Biochemist: The target is a rhodanese-like domain from Clostridiaceae, possibly one domain of a longer protein. The binder is an 85-residue minibinder built from helices. Here are the two starting sequences.
Target: MYKDIDITESIKLIDENKDLIILDVRTEEEYKEDGYIKNAKLIPLGRLLFSIDELDGYEDSPILVYCRRGSRSMQACEILEDNGFTELYNMMGGFSKLVNEGPKELWNK
Starting binder: MTLEELKAKIEELLKGFSPENAFKIERAVKNLVNMGFSEEQKVFVLDAIVPQLIEILKNGETAENFKPLEDIVQDFLIKMAGAHD

Predicted starting complex, target first:
């Protein structure tokens, strides 16, 4: 089961987990034009279905999944859970909420 | 085409792919079929996938040639999320 966590919990997870995988499932355009969380790995949701092997070796690692507002990342968490990933966090509110409410040093534009 | 006819068509097309890409496409189709969409929605997405598989077989199994397939699946999943994310 994945966990829905708010922006505050997400920031804490990023700060406290050196092994955290940050997975951005938005489009390449969103990544390039809107900015992204530092160290995020970009796998657009459509590519994720075909390319789960890009995450080989991370099945038991903590993974924070985000998109623009939380819907696509929820779907990504369901896909990953069904494919053996055991510690998944969905960032509620997504990148949009992080930009509006979080520290600016966490993302690049 | 019915859902079963589309699944069979995809299986036939996959015989022309490398074993690695055939496996990846088969896994993606299984995930889509199992995600709780209506039969009509499953028919819609698989019907859209078939021509893209044909184009990849014609033009080669490159990352560039796979991108339209990935885009179709992404657009479908965004629409089904029920939100304008």
């Amino acid at each position: 089961m994945y966990k829905d966590i708010d922006i505050t919990e997400s920031i804490k997870l990023i700060d406290e987990n050196k092994d955290l995988i940050i997975l951005d499932v938005r489009t390449e355009e969103e990544y390039k034009e809107d900015g992204y969380i530092k160290n995020a790995k970009l796998i657009p949701l459509g590519r994720l279905l075909f390319s789960i092997d890009e995450l080989d070796g991370y099945e038991d690692s903590p993974i924070l999944v985000y998109c623009r507002r939380g819907s696509r990342s929820m779907q990504a968490c369901e896909i990953l859970e069904d494919n053996g990933f055991t510690e998944l966090y969905n960032m509620m509110g997504g990148f949009s909420k992080l930009v509006n409410e979080g520290p600016k040093e966490l993302w690049n534009k | 085409m019915t859902l079963e006819e589309l699944k069979a068509k995809i299986e036939e097309l996959l015989k022309g792919f490398s074993p690695e890409n055939a496996f990846k496409i088969e896994r993606a189709v299984k995930n889509l079929v199992n995600m709780g969409f209506s039969e009509e929605q499953k028919v819609f997405v698989l019907d859209a996938i078939v021509p893209q598989l044909i184009e990849i077989l014609k033009n080669g199994e490159t990352a560039e040639n796979f991108k339209p397939l990935e885009d179709i699946v992404q657009d479908f999943l965004i629409k089904m999320a029920g939100a304008h994310d």
What does the site look like?

Structural biologist: It is mostly two helical stretches of the target, L45 to D53 and S71 to N83, with nearby loops. Target L49, F50 and I52 offer a greasy surface. Around them sit charges: acidic D53, E78 and D82, basic R47 and R72. The binder covers this with helices 2 and 4. Both the structures and the binding effects we discuss are computed, the latter from how a structure prediction model scores the interface; nothing here is measured. Mutations come in pairs, so a result belongs to the pair.

Biochemist: Start with I25->T and N31->D, both on binder helix 2. I25 grazes target F50 and N31 packs against target L49. Would you expect this pair to help the binder engage the target?

Structural biologist: No, the prediction is that it hinders engagement badly, so the starting design remains the baseline. Neither new residue settles into a reliable modelled position. Probably a shorter, more polar T25 and a charged D31 suit the greasy L49 and F50 poorly.

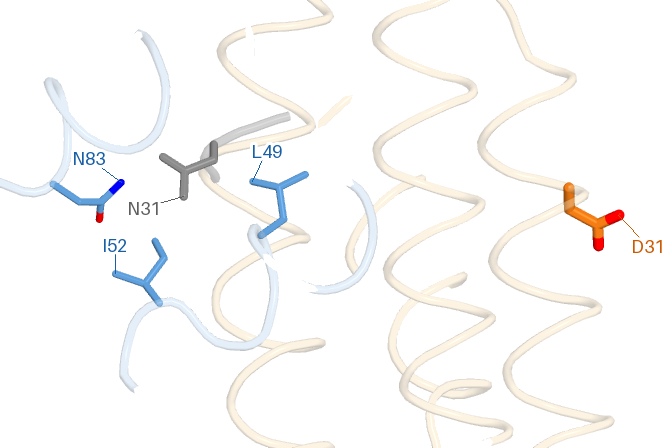
N31->D beside target L49, I52 and N83, with the old side chain in gray, the new one in orange and target residues in blue. These views use one predicted model apiece and draw its polar contacts as dashes; the description keeps to bonds found in a majority of the models.

Biochemist: Next, R27->D and A28->M, also on helix 2. R27 packs on target I52 and forms a salt bridge with target D53, while A28 sits against target L49 and F50. Does the pair raise, lower or preserve binding?

Structural biologist: It lowers it, by a large predicted margin, and the baseline stands. The model cannot place either residue with confidence. A likely factor is charge: D27 would put a negative group near the negative D53, where R27 had an attraction.

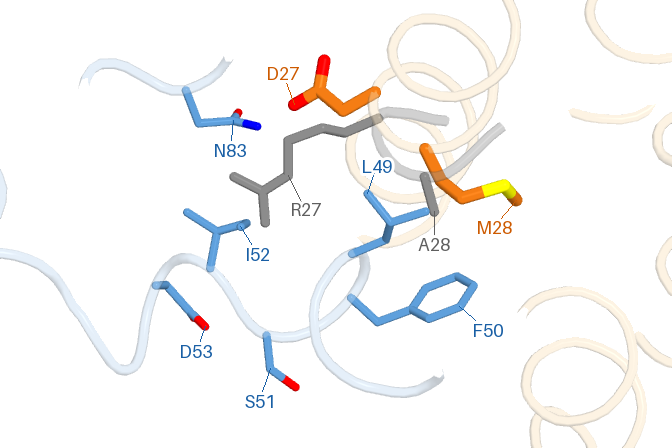
A28->M and R27->D, with target L49, F50, S51, I52, D53 and N83.

Biochemist: Moving to helix 4: K67->R and E70->K. K67 has a salt bridge with target E28, and E70 packs on target R47 and F50. Is this variant a weaker or stronger partner?

Structural biologist: Much weaker, it appears from the prediction; the baseline is unchanged. R67 has no lasting target contact, and K70 keeps F50 but not R47. The K24 salt bridge with target D53 goes too, despite some new contacts elsewhere. I suspect K70 is poorly matched to R47, since both are positive.

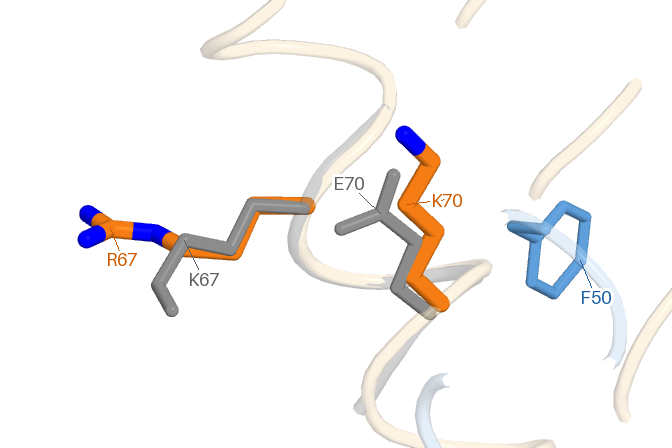
E70->K and K67->R near target F50.

Biochemist: Then M35->Y, in the loop after helix 2, with Q74->F on helix 4. M35 packs on target I79 and Q74 on target G46. How does the candidate stack up against the baseline?

Structural biologist: Far behind it, by prediction, so it is dropped. Neither aromatic ring finds a dependable position. Both are bulkier than what they replace, which may be the problem, but the contacts don't say which one matters.

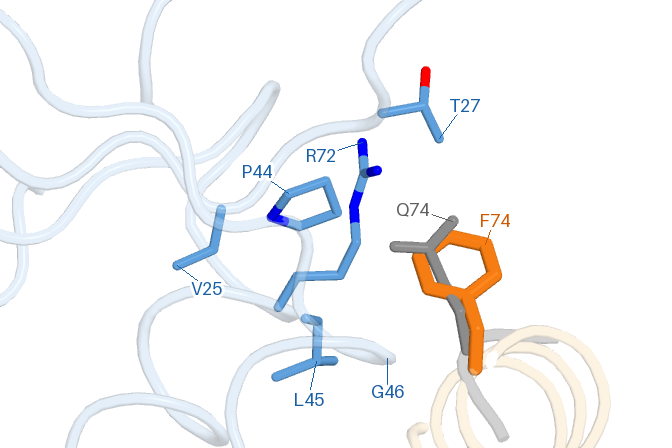
Q74->F, with target V25, T27, P44, L45, G46 and R72.

Biochemist: What about Q74->K with A81->G, both on helix 4? Q74 packs on target G46, A81 on target S71. Characterise the effect on binding.

Structural biologist: Unfavourable: predicted binding is plainly worse, and the baseline holds. K74 only brushes G46, and G81 loses S71 for a marginal touch on target Q75. Glycine has no side chain to pack with, which probably contributes.

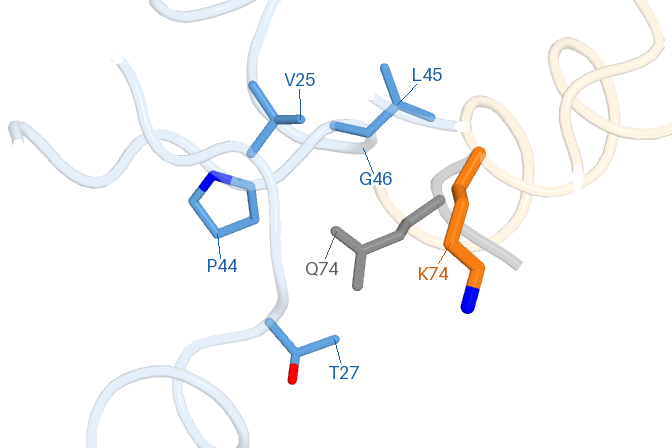
Q74->K, with target V25, T27, P44, L45 and G46.

Biochemist: E70->V and L77->Y come next, on helix 4. E70 touches target R47 and F50; L77 packs on target L45. Does the pair weaken or strengthen binding?

Structural biologist: It weakens it heavily, according to the model, and the baseline stays. Both new residues lack a trustworthy placement. V70 has no charge to offer R47, and that may be part of the loss.

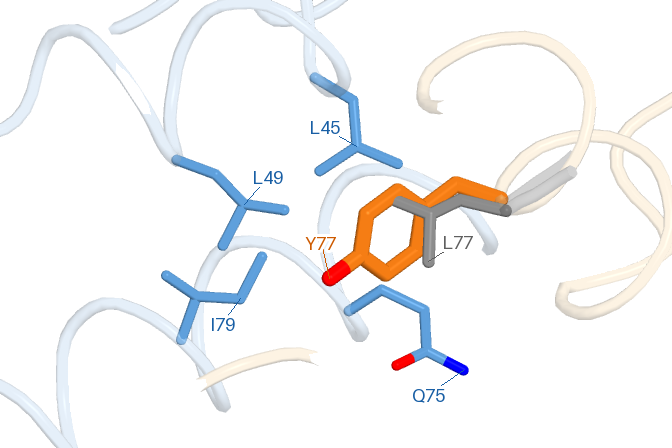
L77->Y, with target L45, L49, Q75 and I79.

Biochemist: Now I49->M on helix 3 and Q74->E on helix 4. I49 has no lasting target contact, and Q74 packs on target G46. Would you expect this to help?

Structural biologist: Yes, it is predicted to help, and this candidate becomes the baseline, carrying M49 and E74. M49 now packs on target F50, while E74 keeps the G46 contact. The longer, flexible methionine plausibly reaches greasy surface that isoleucine didn't, though E74's share can't be separated.

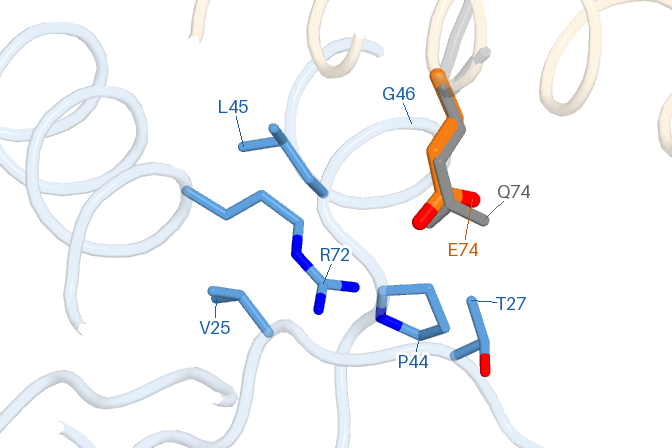
Q74->E, with target V25, T27, P44, L45, G46 and R72.

Biochemist: On that new baseline, take E70->A and L77->I. E70 packs on target G46, R47 and F50. L77 packs on target L45, and its backbone hydrogen-bonds to target Q75. Raised, lowered or preserved?

Structural biologist: Lowered, and by a lot in the prediction; the baseline stays. A70 just grazes F50. I77 packs on L45 and L49, but its backbone bond to Q75 is gone, as is I78's contact with target R72. A70 is probably too small to replace glutamate's reach and charge.

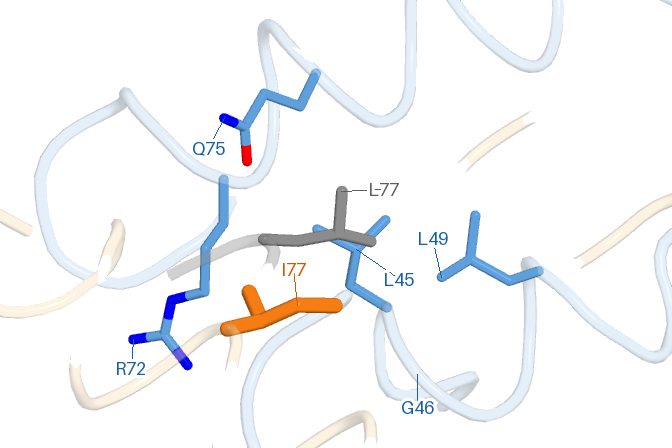
L77->I, with target L45, G46, L49, R72 and Q75.

Biochemist: L32->Y on helix 2 and D85->L at the C-terminal end. L32 packs on target L49. D85 has a salt bridge with target R72 and hydrogen bonds to the backbone of target R68, R69, S71 and R72. Weaker or stronger partner?

Structural biologist: Far weaker, as modelled, so the baseline is kept. Y32 hardly meets L49, and L85 packs on target M74 instead. Leucine can't form the salt bridge or those side-chain hydrogen bonds, a likely part of the cost.

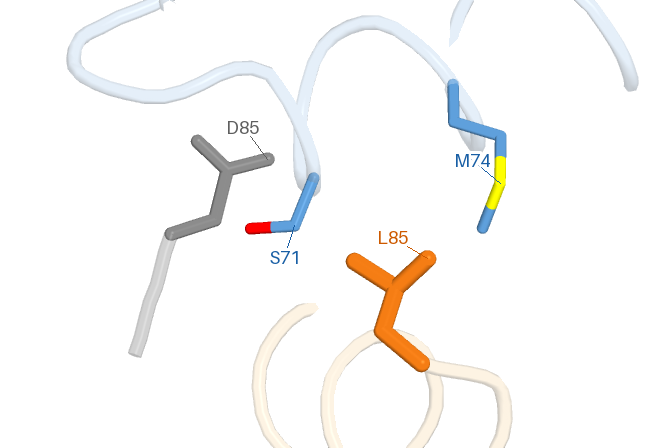
D85->L, with target S71 and M74.

Biochemist: A28->W on helix 2 and M35->H in the loop. A28 packs on target L49 and F50, M35 on target I79. How does this compare with the baseline?

Structural biologist: It falls far behind in the prediction and isn't carried forward. Locally it looks busy: W28 keeps L49 and F50, and H35 hydrogen-bonds to target Q75, E78 and D82. But R27 loses its salt bridge with target D53, and M49 and L69 both lose F50. Tryptophan's bulk may be disturbing its neighbours.

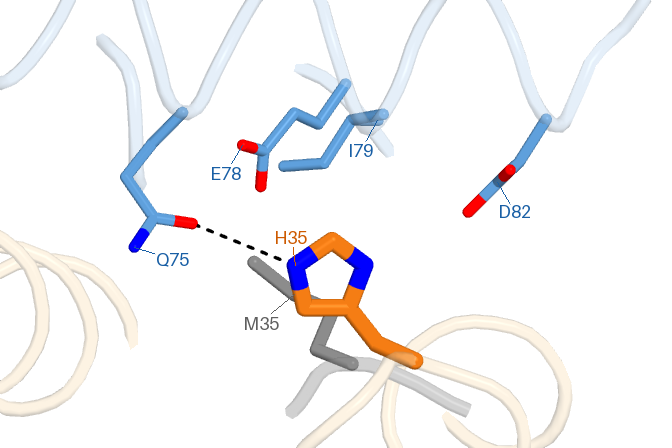
M35->H, with target Q75, E78, I79 and D82.

Biochemist: K24->R and L32->Q, both on helix 2. K24 has a salt bridge with target D53; L32 packs on target L49. Characterise this one.

Structural biologist: Unfavourable: binding is expected to suffer greatly, and the baseline remains. Yet R24 keeps the salt bridge and adds F50, and Q32 still touches L49. The binder's E20 now lies near D53, and those like charges may repel, but the contacts don't fully explain so large a drop.

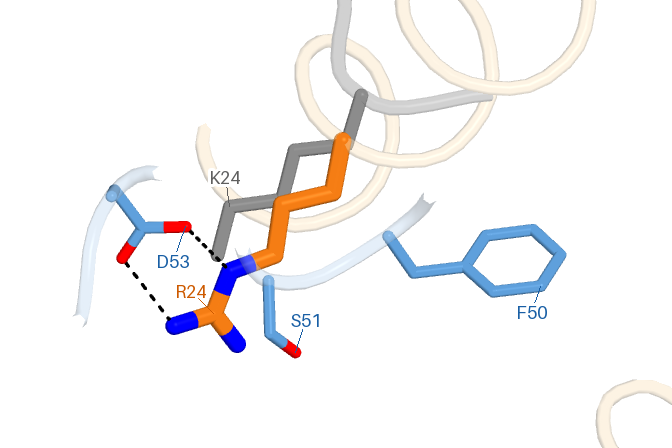
K24->R, with target F50, S51 and D53.

Biochemist: K24->L with N31->Q, again on helix 2. K24 pairs with target D53. N31 packs on target L49 and hydrogen-bonds to target N83. Does this weaken or strengthen binding?

Structural biologist: It weakens it severely, by prediction, leaving the baseline in place. Neither residue is placed with confidence. Leucine carries no charge, so it can't answer D53; that is a probable contributor.

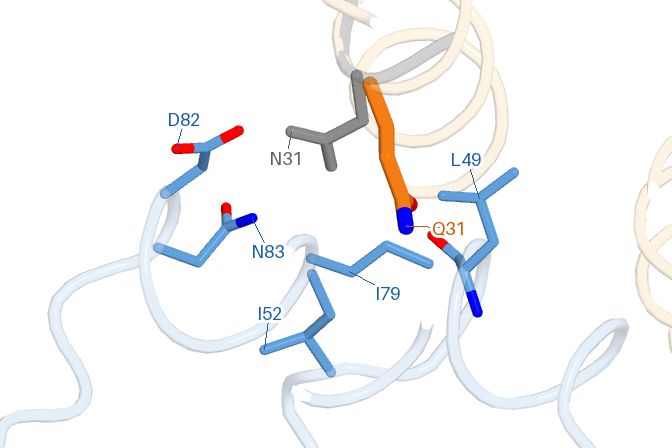
N31->Q, with target L49, I52, I79, D82 and N83.

Biochemist: M35->P in the loop and M49->I on helix 3. M35 packs on target I79, M49 on target F50. Should this help the binder engage the target?

Structural biologist: No, the model has it hindering engagement, clearly though not drastically; the baseline stays. Both positions lose their contacts, while E74 gains a hydrogen bond to the backbone of target G46. Losing two greasy contacts probably outweighs that gain.

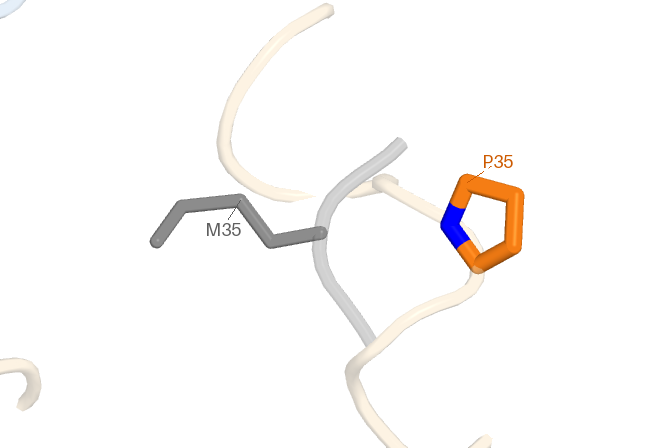
M35->P in the binder's loop.

Biochemist: E74->R on helix 4 and D85->K at the end. E74 packs on target G46; D85 holds target R72 and the neighbouring backbone. Raise, lower or preserve?

Structural biologist: Lower, with a large predicted loss, so no change of baseline. R74 only skims target T27 and G46, and K85 has no steady partner. Swapping D85's negative charge for a positive one removes the attraction to R72, a reasonable partial explanation.

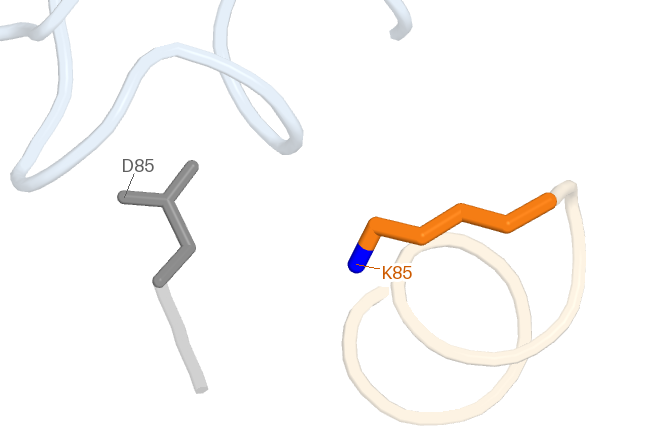
D85->K at the binder's C-terminal end.

Biochemist: E74->D and D85->R revisit the same positions and the same starting contacts. Is this a weaker or stronger partner?

Structural biologist: Weaker, it appears, by a plain predicted margin; the baseline holds. D74 still packs on G46 and hydrogen-bonds to its backbone. R85 merely brushes target R69 and S71, and L77 loses its backbone bond to Q75. The positive R85 is probably unwelcome beside these arginines.

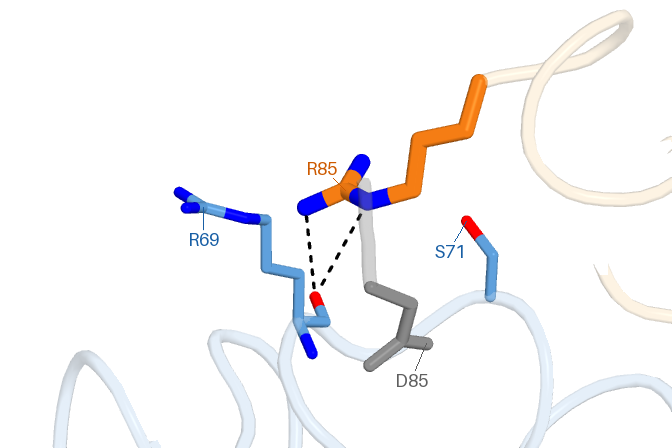
D85->R, with target R69 and S71.

Biochemist: N31->L on helix 2 and E74->Y on helix 4. N31 touches target L49 and N83, E74 target G46. Where does that stand against the baseline?

Structural biologist: Roughly level in the prediction, so the baseline is retained. L31 packs on L49 and N83. Y74 packs on target L45, G46 and R72, and hydrogen-bonds to R72. E70 gains a salt bridge with target R47, but R27 loses the one with D53. Those gains and losses may offset each other.

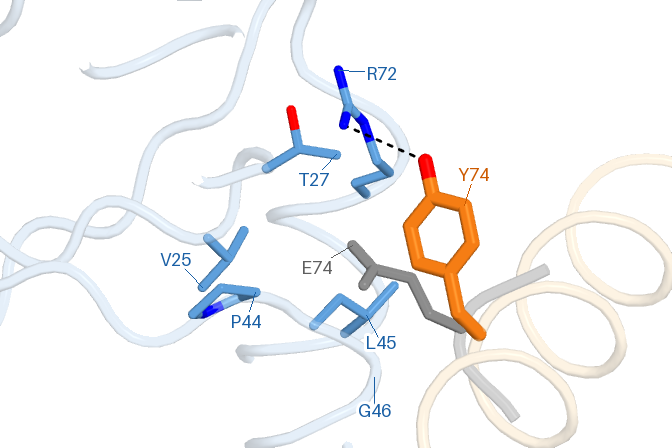
E74->Y, with target V25, T27, P44, L45, G46 and R72.

Biochemist: M49->L on helix 3 and A81->Q on helix 4. M49 packs on target F50, A81 on target S71. What is the effect?

Structural biologist: Neutral: predicted binding is essentially unaltered, and the baseline stays. L49 loses F50, but Q81 packs on S71 and Q75 and hydrogen-bonds to the S71 backbone. E74 also gains a salt bridge with R72. Again, new polar contacts may compensate for the lost greasy one.

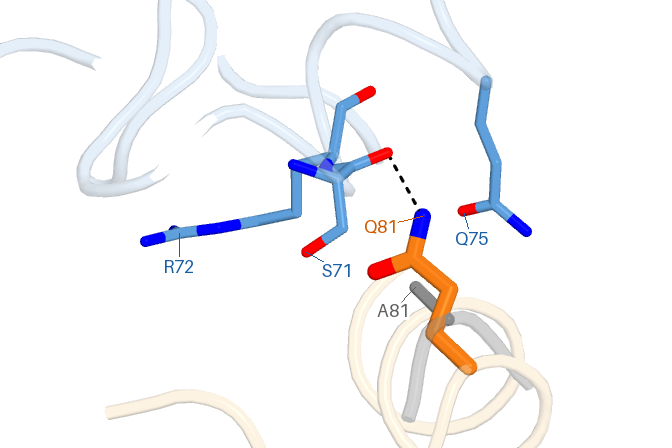
A81->Q, with target S71, R72 and Q75.

Biochemist: I25->F on helix 2 and V73->H on helix 4. Both old residues pack on target F50. Weaken or strengthen?

Structural biologist: Weaken, strongly so in the model, and the baseline is kept. Both replacements still touch F50, and a few contacts appear elsewhere, but M49 loses F50. Histidine is more polar than valine, which may suit this greasy patch less; the contacts alone don't account for the size of the drop.

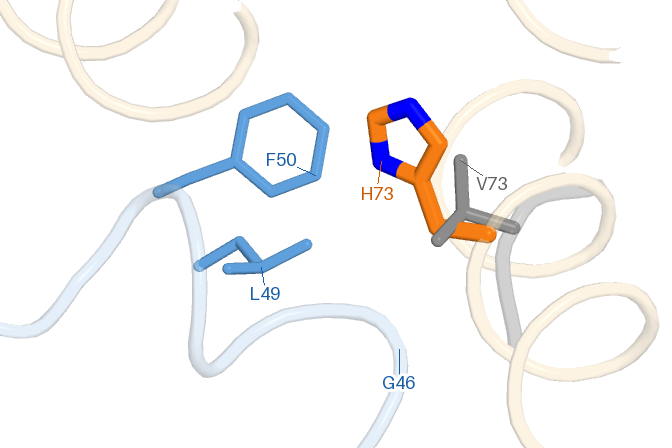
V73->H, with target G46, L49 and F50.

Biochemist: Finally, L6->A on helix 1 and V33->T on helix 2. Neither has a steady target contact. Would you expect any help from them?

Structural biologist: Yes, the pair is predicted to help, and it becomes the new baseline. Neither new residue touches the target; the one gain is M35 packing on target Q75 as well. The contacts don't really explain the improvement, and any effect would have to be indirect.

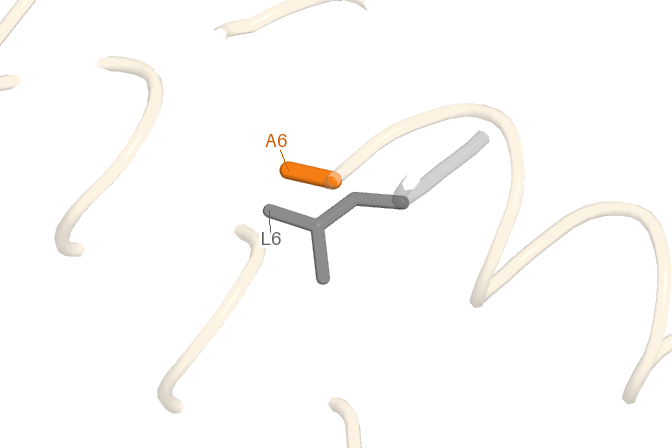
L6->A on binder helix 1.

Biochemist: So which design finishes best?

Structural biologist: That last one, predicted to be far better than the start. It carries L6->A, V33->T, I49->M and Q74->E.
Final binder: MTLEEAKAKIEELLKGFSPENAFKIERAVKNLTNMGFSEEQKVFVLDAMVPQLIEILKNGETAENFKPLEDIVEDFLIKMAGAHD

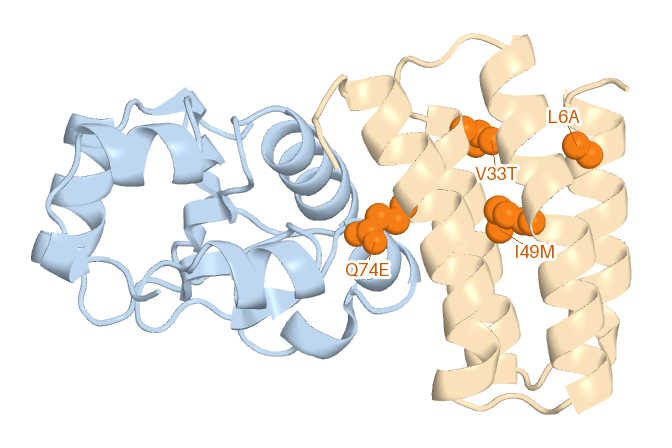
The whole final complex, with the target in pale blue, the binder in pale orange and the side chains that differ from the start as orange spheres.

Biochemist: What does this target want from a binder, then?

Structural biologist: The predictions favor a greasy core with well-placed charges. On helix 2, keep K24 and R27 positive for target D53, and A28 small, since M and W both came with large losses. L32 should stay greasy against target L49; position 31 accepted leucine, but not D or Q in their pairs. M35 serves target Q75 and I79 better than Y, H or P did.

On helices 3 and 4, M49, L69 and V73 cover target F50, though leucine at 49 was tolerated alongside A81->Q. E70 looks valuable near target R47: K, V and A all came with heavy losses. Keep L77 for target L45. Position 74 accepts E or Y, whereas K and R fared poorly in their pairs. A81 can become Q, but G came with a loss.

Avoid positive or greasy replacements at D85, with some doubt: its contacts are absent from the final interface, where A83 touches target R72. And since every mutation was paired, these are leanings, not verdicts on single residues.